The target is a bacterial SnoaL-like domain-containing protein.

Target sequence: MKSIEERLQALEDRAEILDLIASYGPFADSGNGQALARLWAEGGTYTFDTTTLQHQELAGLVEFDTHKDFMAAGCAHVGTAPSVAIEGDAAVATNHSLVFARRGEPWTAERVSANRWELVRTQQGWRISSRENRLLTGSQWARELFGS

Starting minibinder sequence: MEAKDDKDLLRIAKDEGVDAATAALRRALENPPPDSHIDRRLALQILDNVKSAEAVRGNPLSDALQELYEELRR

This is the structural model for those sequences.
Amino acid sequence: MKSIEERLQALEDRAEILDLIASYGPFADSGNGQALARLWAEGGTYTFDTTTLQHQELAGLVEFDTHKDFMAAGCAHVGTAPSVAIEGDAAVATNHSLVFARRGEPWTAERVSANRWELVRTQQGWRISSRENRLLTGSQWARELFGS
Amino acid sequence: MEAKDDKDLLRIAKDEGVDAATAALRRALENPPPDSHIDRRLALQILDNVKSAEAVRGNPLSDALQELYEELRR
């Protein structure tokens, strides 16, 4: 039987992970590369398309020409509510992410992706150890992130 | 080697580098294997991000990458 303290910790862990994942879009959309990078643990990675960024490279993501073009046009990085599974000091979350950009009118969906997030509890709180983003193009490869 | 999707391209990029992945991408567009998920729109999106990542890293773009990127934008 779980103690009240264990039940509270489980709820707090879930709330923290949800907030952490939800904050990515606003940091990206505001050009806040430093805050975006702090969501990751030391040594953490972000893989999308054919690119894997190491932790020290993550702040530079908002300096991509593609990202600057999205921001100049008007963009939103939208994440859906994740499904989260917590096992002690490790967690796995899955969700959809959508990138909308205002290229002329109306807004268009520029990316529609599956995401798998691996997270670890650190001394500073929960942090992302690995994020994989795969475009949902109809291939099984992207869908495998939801069943991993 | 043949690439049928972004999984293959990611592996080639990790194992052999960006130029090898660019060459595989061009071959996939010119002679698509059966059940390929690589089309011009996916290719352009991938190249946009590769180009940007290389620029932030301070790496010069190869002629092959730049040529394919400009070709796909037309």
């Amino acid at each position: 039987m779980k103690s009240i303290e264990e039940r509270l910790q489980a709820l707090e862990d879930r709330a923290e992970i949800l907030d952490l994942i939800a904050s990515y879009g606003p940091f990206a959309d505001s050009g806040n590369g430093q805050a975006l990078a702090r969501l990751w643990a030391e040594g953490g990675t972000y893989t999308f398309d054919t690119t894997t960024l190491q932790h020290q490279e993550l702040a530079g993501l908002v300096e991509f020409d593609t990202h600057k073009d999205f921001m100049a046009a008007g963009c939103a990085h939208v994440g859906t509510a994740p499904s989260v599974a917590i096992e002690g000091d490790a967690a796995v979350a899955t969700n959809h992410s959508l990138v909308f950009a205002r290229r002329g009118e109306p807004w268009t969906a520029e990316r529609v992706s599956a995401n798998r997030w691996e997270l670890v509890r650190t001394q500073q709180g929960w942090r992302i150890s690995s994020r994989e983003n795969r475009l949902l193009t109809g291939s099984q490869w992207a869908r495998e992130l939801f069943g991993s | 080697m043949e690439a049928k999707d972004d999984k293959d391209l990611l592996r080639i990029a990790k194992d052999e580098g960006v130029d090898a992945a660019t060459a595989a991408l061009r071959r996939a567009l010119e002679n698509p294997p059966p059940d390929s998920h690589i089309d011009r729109r996916l290719a352009l999106q991938i190249l946009d991000n590769v180009k940007s990542a290389e620029a932030v890293r301070g790496n010069p773009l190869s002629d092959a990458l730049q040529e394919l990127y400009e070709e796909l934008r037309r």

The structures and outcomes here are computed rather than measured, so every effect on binding should be read as a prediction.

Round 1 tests S52E, in the binder's third helix, and predicted binding is essentially unchanged. Ser52 lies against target Phe64 and hydrogen-bonds to the backbone of target Asp65. Glutamate keeps the ring contact but gives up the bond. Elsewhere, binder His37 gains a hydrogen bond to the backbone of target Thr137, and binder Leu10 leaves target Thr47. These small changes may offset one another. The starting design remains the baseline.

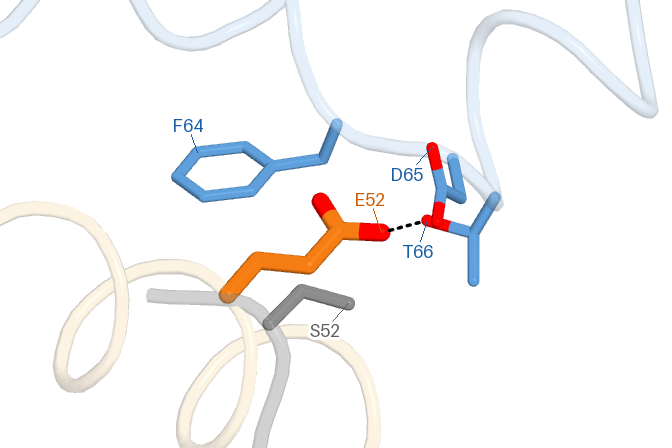
S52E beside target Phe64, Asp65 and Thr66, with the old side chain in gray, the new one in orange and target residues in blue. The close-ups each come from a single predicted structure, whose polar contacts are dashed; a bond that most other predictions lack is treated as absent in the text.

In round 2, I46P is predicted to impair binding severely. Binder Ile46 sits within helix 3 and rests on target Thr50. The variant cannot be placed reliably on the target, so its contacts are unknown. Proline lacks the backbone NH that a helix needs for hydrogen bonding, which makes a distorted helix a likely cause.

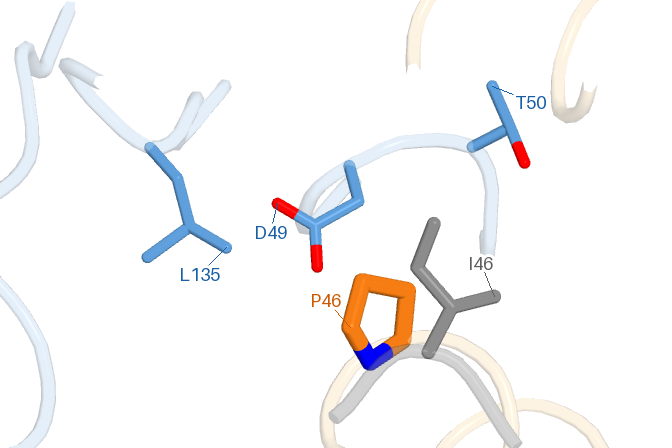
I46P with target Asp49, Thr50 and Leu135.

Round 3 combines L9H/S52I, and the result is a predicted loss. Binder Leu9, in helix 1, only grazes target Thr50, while isoleucine at binder position 52 cannot reproduce serine's side-chain hydrogen bonding near target Asp65. No dependable model of the complex emerges, and the loss cannot be assigned to either mutation alone. Neither is kept.

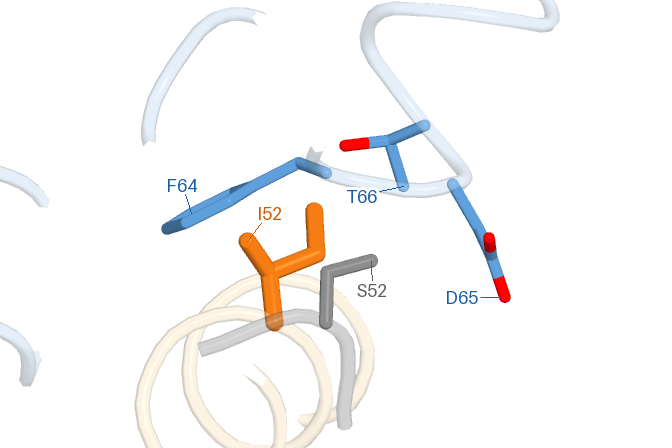
S52I, with the variant laid onto the baseline pose, near target Phe64, Asp65 and Thr66.

The pair in round 4, L9T/V50L, is far inferior by the score. Both original residues are marginal to the interface: binder Leu9 brushes target Thr50, and binder Val50, in helix 3, brushes target Thr50 and Thr51. With the variant's placement uncertain, contacts do not explain the drop. Threonine is more polar than leucine and less suited to a helix, so the binder's own fold may suffer, though V50L could also contribute.

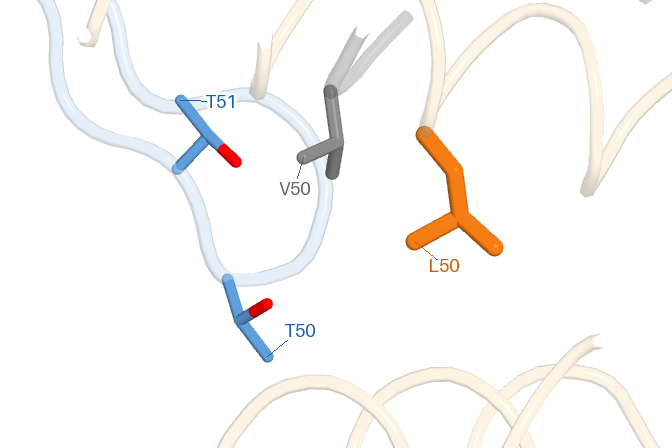
V50L next to target Thr50 and Thr51.

Round 5 reverses a charge with R57E, giving what is expected to be a much weaker binder. From helix 3, binder Arg57 forms a salt bridge with target Glu57 and a hydrogen bond to the backbone of target Thr52. The variant has no trustworthy pose, but glutamate could not donate that bond and would face another negative charge. This patch appears to favor a positive donor, and the starting design is still the baseline.

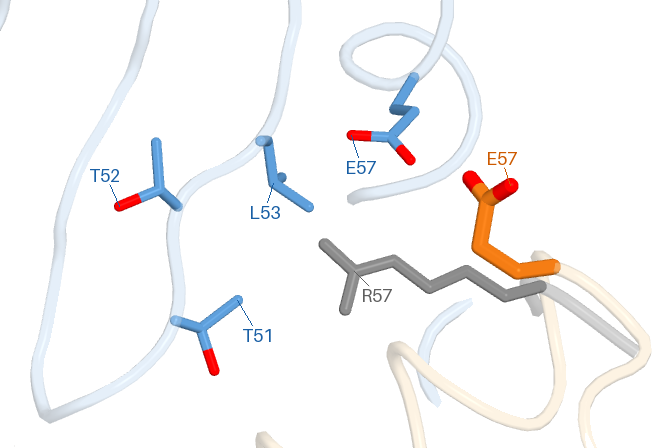
R57E among target Thr51, Thr52, Leu53 and Glu57.

Round 6 places L10R in helix 1 and is predicted to improve binding. Leu10 offers only nonpolar contact with target Thr47 and Thr50. Arginine retains both, reaches target Trp141, hydrogen-bonds to the backbones of target Asp49 and Asn133, and forms a salt bridge with target Glu132. These additions seem to outweigh the nearby positive charge of target Arg134. Binder Asp6 also settles against target Trp141, and binder Ala13 against target Thr50. The L10R variant becomes the baseline.

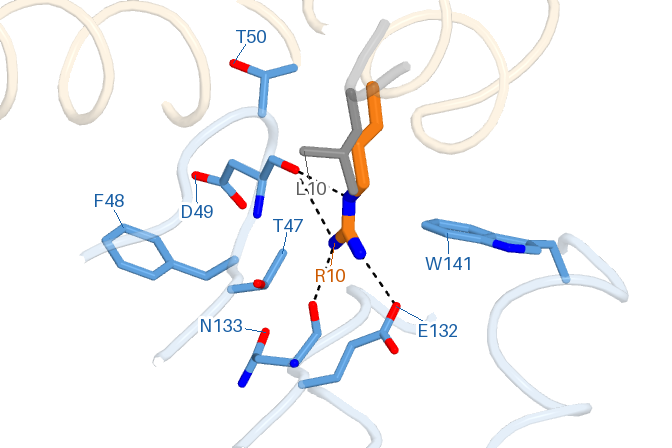
L10R with target Thr47, Asp49, Thr50, Glu132, Asn133 and Trp141 among the surrounding residues.

With A53N, round 7 brings a large predicted loss. Binder Ala53 presents its methyl group from helix 3 to the ring of target Phe64. Asparagine is larger and polar, and plausibly fits poorly against that aromatic surface. No reliable bound structure is available to confirm this, and alanine stays.

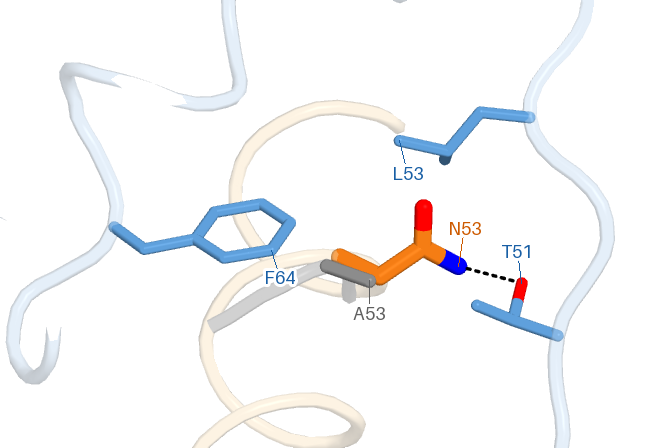
A53N near target Thr51, Leu53 and Phe64.

Round 8 tries R10S/R41V, which is predicted to be harmful. Serine at binder position 10 touches only target Thr50, forfeiting the arginine's hydrogen bonds and salt bridge. In helix 3, binder Arg41 pairs with target Glu110 and bonds to the backbone of target Ala109, whereas valine finds no lasting partner. Binder Ala13 also loses target Thr50. Two sets of polar contacts disappear together, so their shares of the loss are unknown. Both arginines are retained.

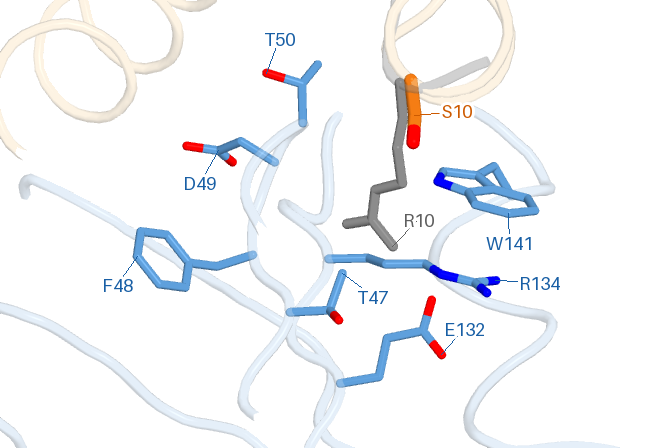
R10S in a view that includes target Thr47, Asp49, Thr50, Glu132, Arg134 and Trp141.

V50M, in round 9, is predicted to be harmless but brings no gain. Binder Val50 skims target Thr50 and Thr51, and methionine skims only Thr50. The longer side chain apparently finds little to use at this edge of the interface, so the baseline does not change.

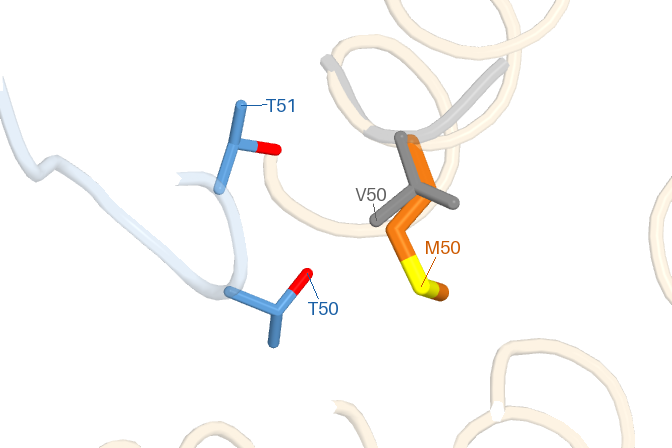
V50M alongside target Thr50 and Thr51.

Round 10 introduces D48S, and the variant is about level with the baseline by the score. Binder Asp48, in helix 3, leans on target Thr66, which the smaller serine hardly reaches. Neither that contact nor the negative charge seems to matter much on balance. The mutation is not carried forward.

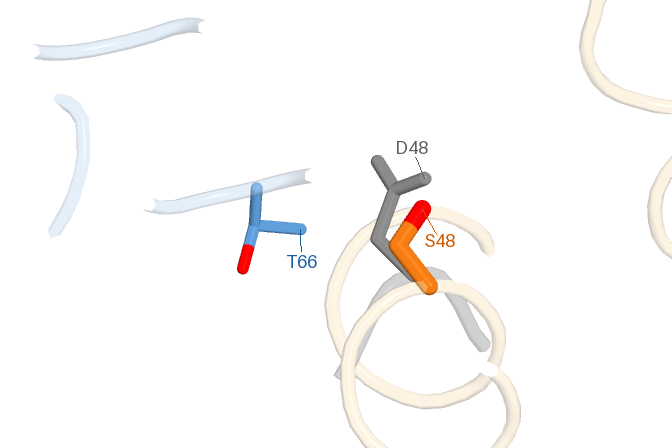
D48S and target Thr66.

In round 11, L9Q is predicted to impair binding greatly. Leucine's faint contact with target Thr50 gives way to no consistent contact, and its neighbors in helix 1 shift too: binder Asp6 and Lys7 lose target Trp141, and binder Arg10 loses target Thr47. New contacts from binder His37, Ile46 and Val56, to target Trp141, Thr50 and Gly60 respectively, do not compensate. Leu9 may position helix 1 through hydrophobic packing within the binder, which would also fit the losses in the pairs containing histidine and threonine there.

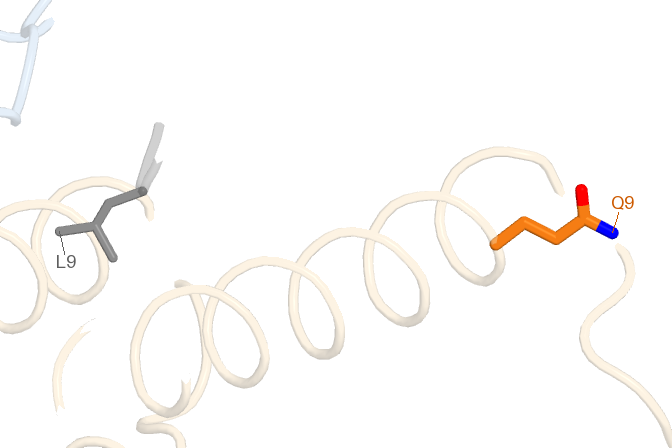
L9Q, with the baseline binder laid onto the variant's pose and no target residue close enough to draw.

Round 12 joins K7E/D48S and leaves predicted binding about where it was. In helix 1, binder Glu7 lies against target Trp141 as lysine does, suggesting that this contact depends little on charge. Binder Ser48 now hydrogen-bonds to target Thr66. Binder Gln45 gains a bond to target Arg111, binder Arg57 adds packing against target Glu57, and binder His37 takes over from binder Leu42 in lying against target Thr137. The rearrangement gives no clear advantage, and the baseline still carries only L10R.

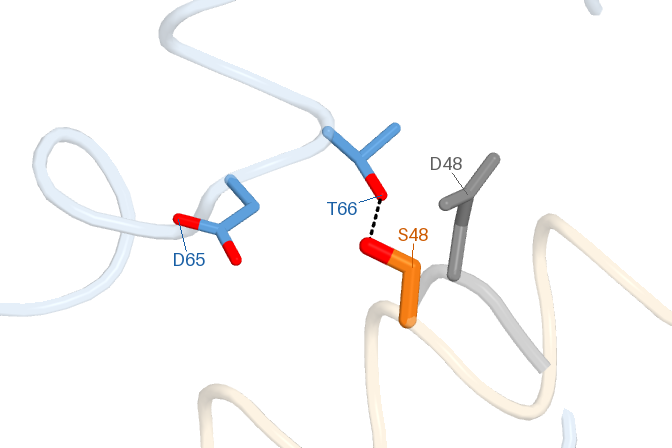
D48S beside target Asp65 and Thr66.

For round 13 the mutations are D5E/L42P, and the predicted loss is large. Binder Asp5 is a loop residue at the fringe of target Ser139 and Trp141, while binder Leu42, in helix 3, nestles against target Leu135 and Thr137. The variant yields no convincing complex. Proline is the likelier culprit, since it removes a hydrophobic side chain and can disrupt the helix, but the pair does not isolate it.

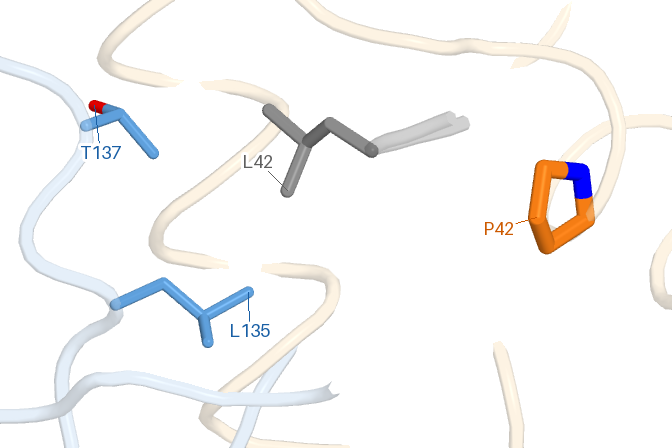
L42P, with the variant superimposed on the baseline pose, near target Leu135 and Thr137.

Round 14 makes the conservative mutation D6E in helix 1, a predicted gain. Binder Asp6 contacts only target Trp141. Glutamate keeps that contact and reaches target Asp49 and Leu135, lying against both and hydrogen-bonding to their backbones. Since the charge is the same, the extra methylene's reach is the probable benefit, apparently enough to offset approaching the negative side chain of target Asp49. The baseline is now D6E/L10R.

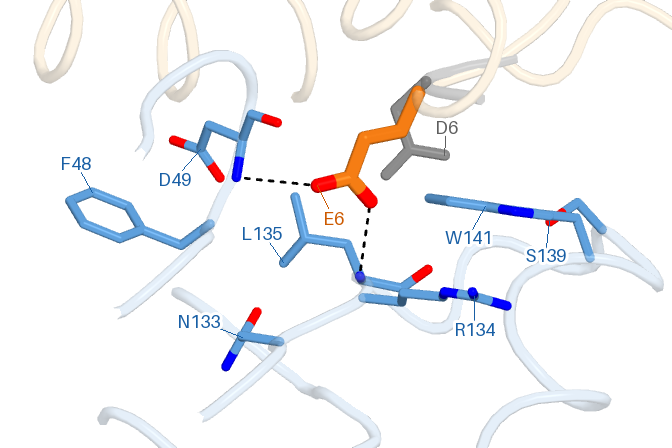
D6E with target Phe48, Asp49, Asn133, Arg134, Leu135, Ser139 and Trp141.

The R10H variant of round 15 is expected to be a weaker binder. Histidine keeps the contact with target Trp141 but loses target Thr47, the backbone bonds to target Asp49 and Asn133, and the salt bridge to target Glu132. Binder Glu6 also loses its bonds to the target backbone, suggesting that Arg10 helps hold it in place. Binder Ile46 gains target Thr50 and binder Lys51 pairs with target Asp65, without making up the difference. Like leucine and serine, histidine lacks arginine's reach and dependable positive charge, and Arg10 stays.

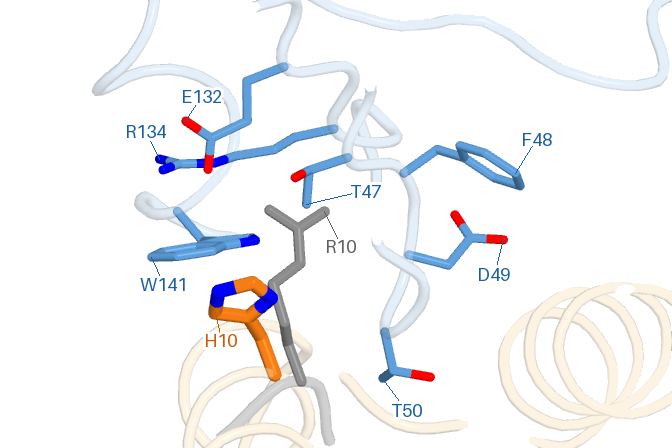
R10H in a view that includes target Thr47, Asp49, Glu132, Arg134 and Trp141.

Round 16 pairs V50M/V56M in helix 3 and is superior by the score. Binder Met50, like valine, only grazes target Thr50. Binder Val56 contacts target Glu63 and Phe64, whereas methionine keeps Phe64 and trades Glu63 for target Glu57 and Gly60. Binder Asp48 comes near the like charge of target Asp69, and binder Ser52 loses a bond to the backbone of target Thr66. Because V50M alone is neutral on an earlier baseline, the flexible Met56 is the likelier source of the gain, although it is not tested separately. Both mutations are kept.

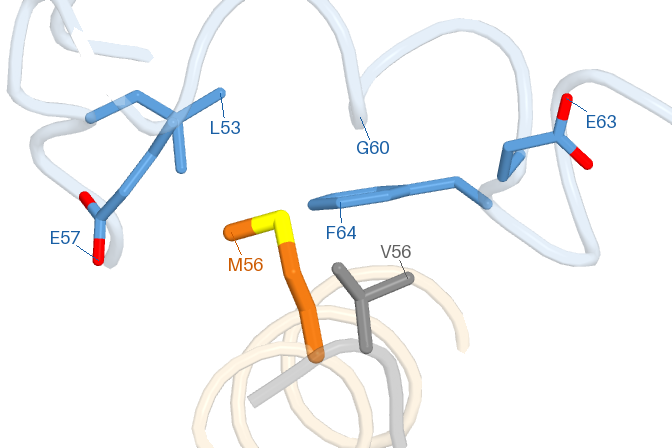
V56M among target Leu53, Glu57, Gly60, Glu63 and Phe64.

The best design in the series is D6E/L10R/V50M/V56M. It is expected to be a much stronger binder than the starting design, and its interface is modeled with confidence.

Its sequence is: MEAKDEKDLRRIAKDEGVDAATAALRRALENPPPDSHIDRRLALQILDNMKSAEAMRGNPLSDALQELYEELRR

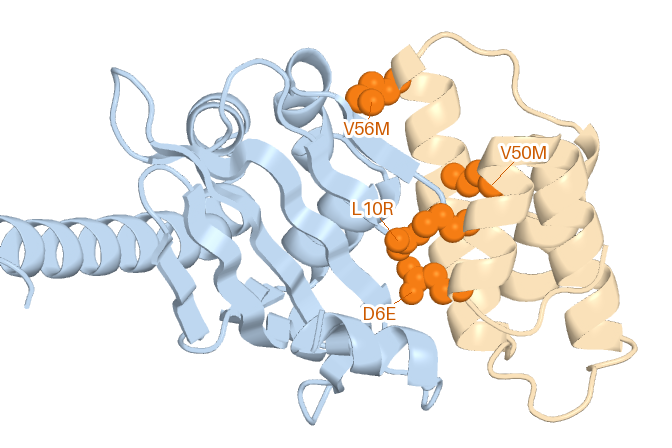
The whole final complex, with the target in pale blue, the binder in pale orange and side chains that differ from the start as orange spheres.

The predictions favor a binder that engages this target through helices 1 and 3. On helix 1, they call for long charged side chains that can reach the target's backbone. Arginine at position 10 bonds to target Asp49 and Asn133 and pairs with target Glu132, while glutamate at position 6 bonds to target Asp49 and Leu135. Both lie against target Trp141 and are best treated as a unit. Binder position 9 is best left as leucine, despite its minimal contact with the target.

On helix 3, the favored arrangement around target Phe64 is a small alanine at binder position 53 and probably a longer hydrophobic residue, such as methionine, at 56, followed by arginine at 57 to meet target Glu57. Binder Leu42 and Ile46 supply nonpolar contact. The modeled interface also includes binder Arg41 and Gln45 at target Glu110, binder Asn49 at target Asp49 and Thr66, and binder His37 along the target loop from Thr137 to Ser139, though none of these four is tested alone.

Binder positions 7, 48, 50 and 52 each tolerate at least one substitution and look like the places with most freedom. The predictions argue against proline within helix 3, polar residues at position 9, shorter side chains at 6 or 10, a larger polar residue at 53, and a negative charge at 57.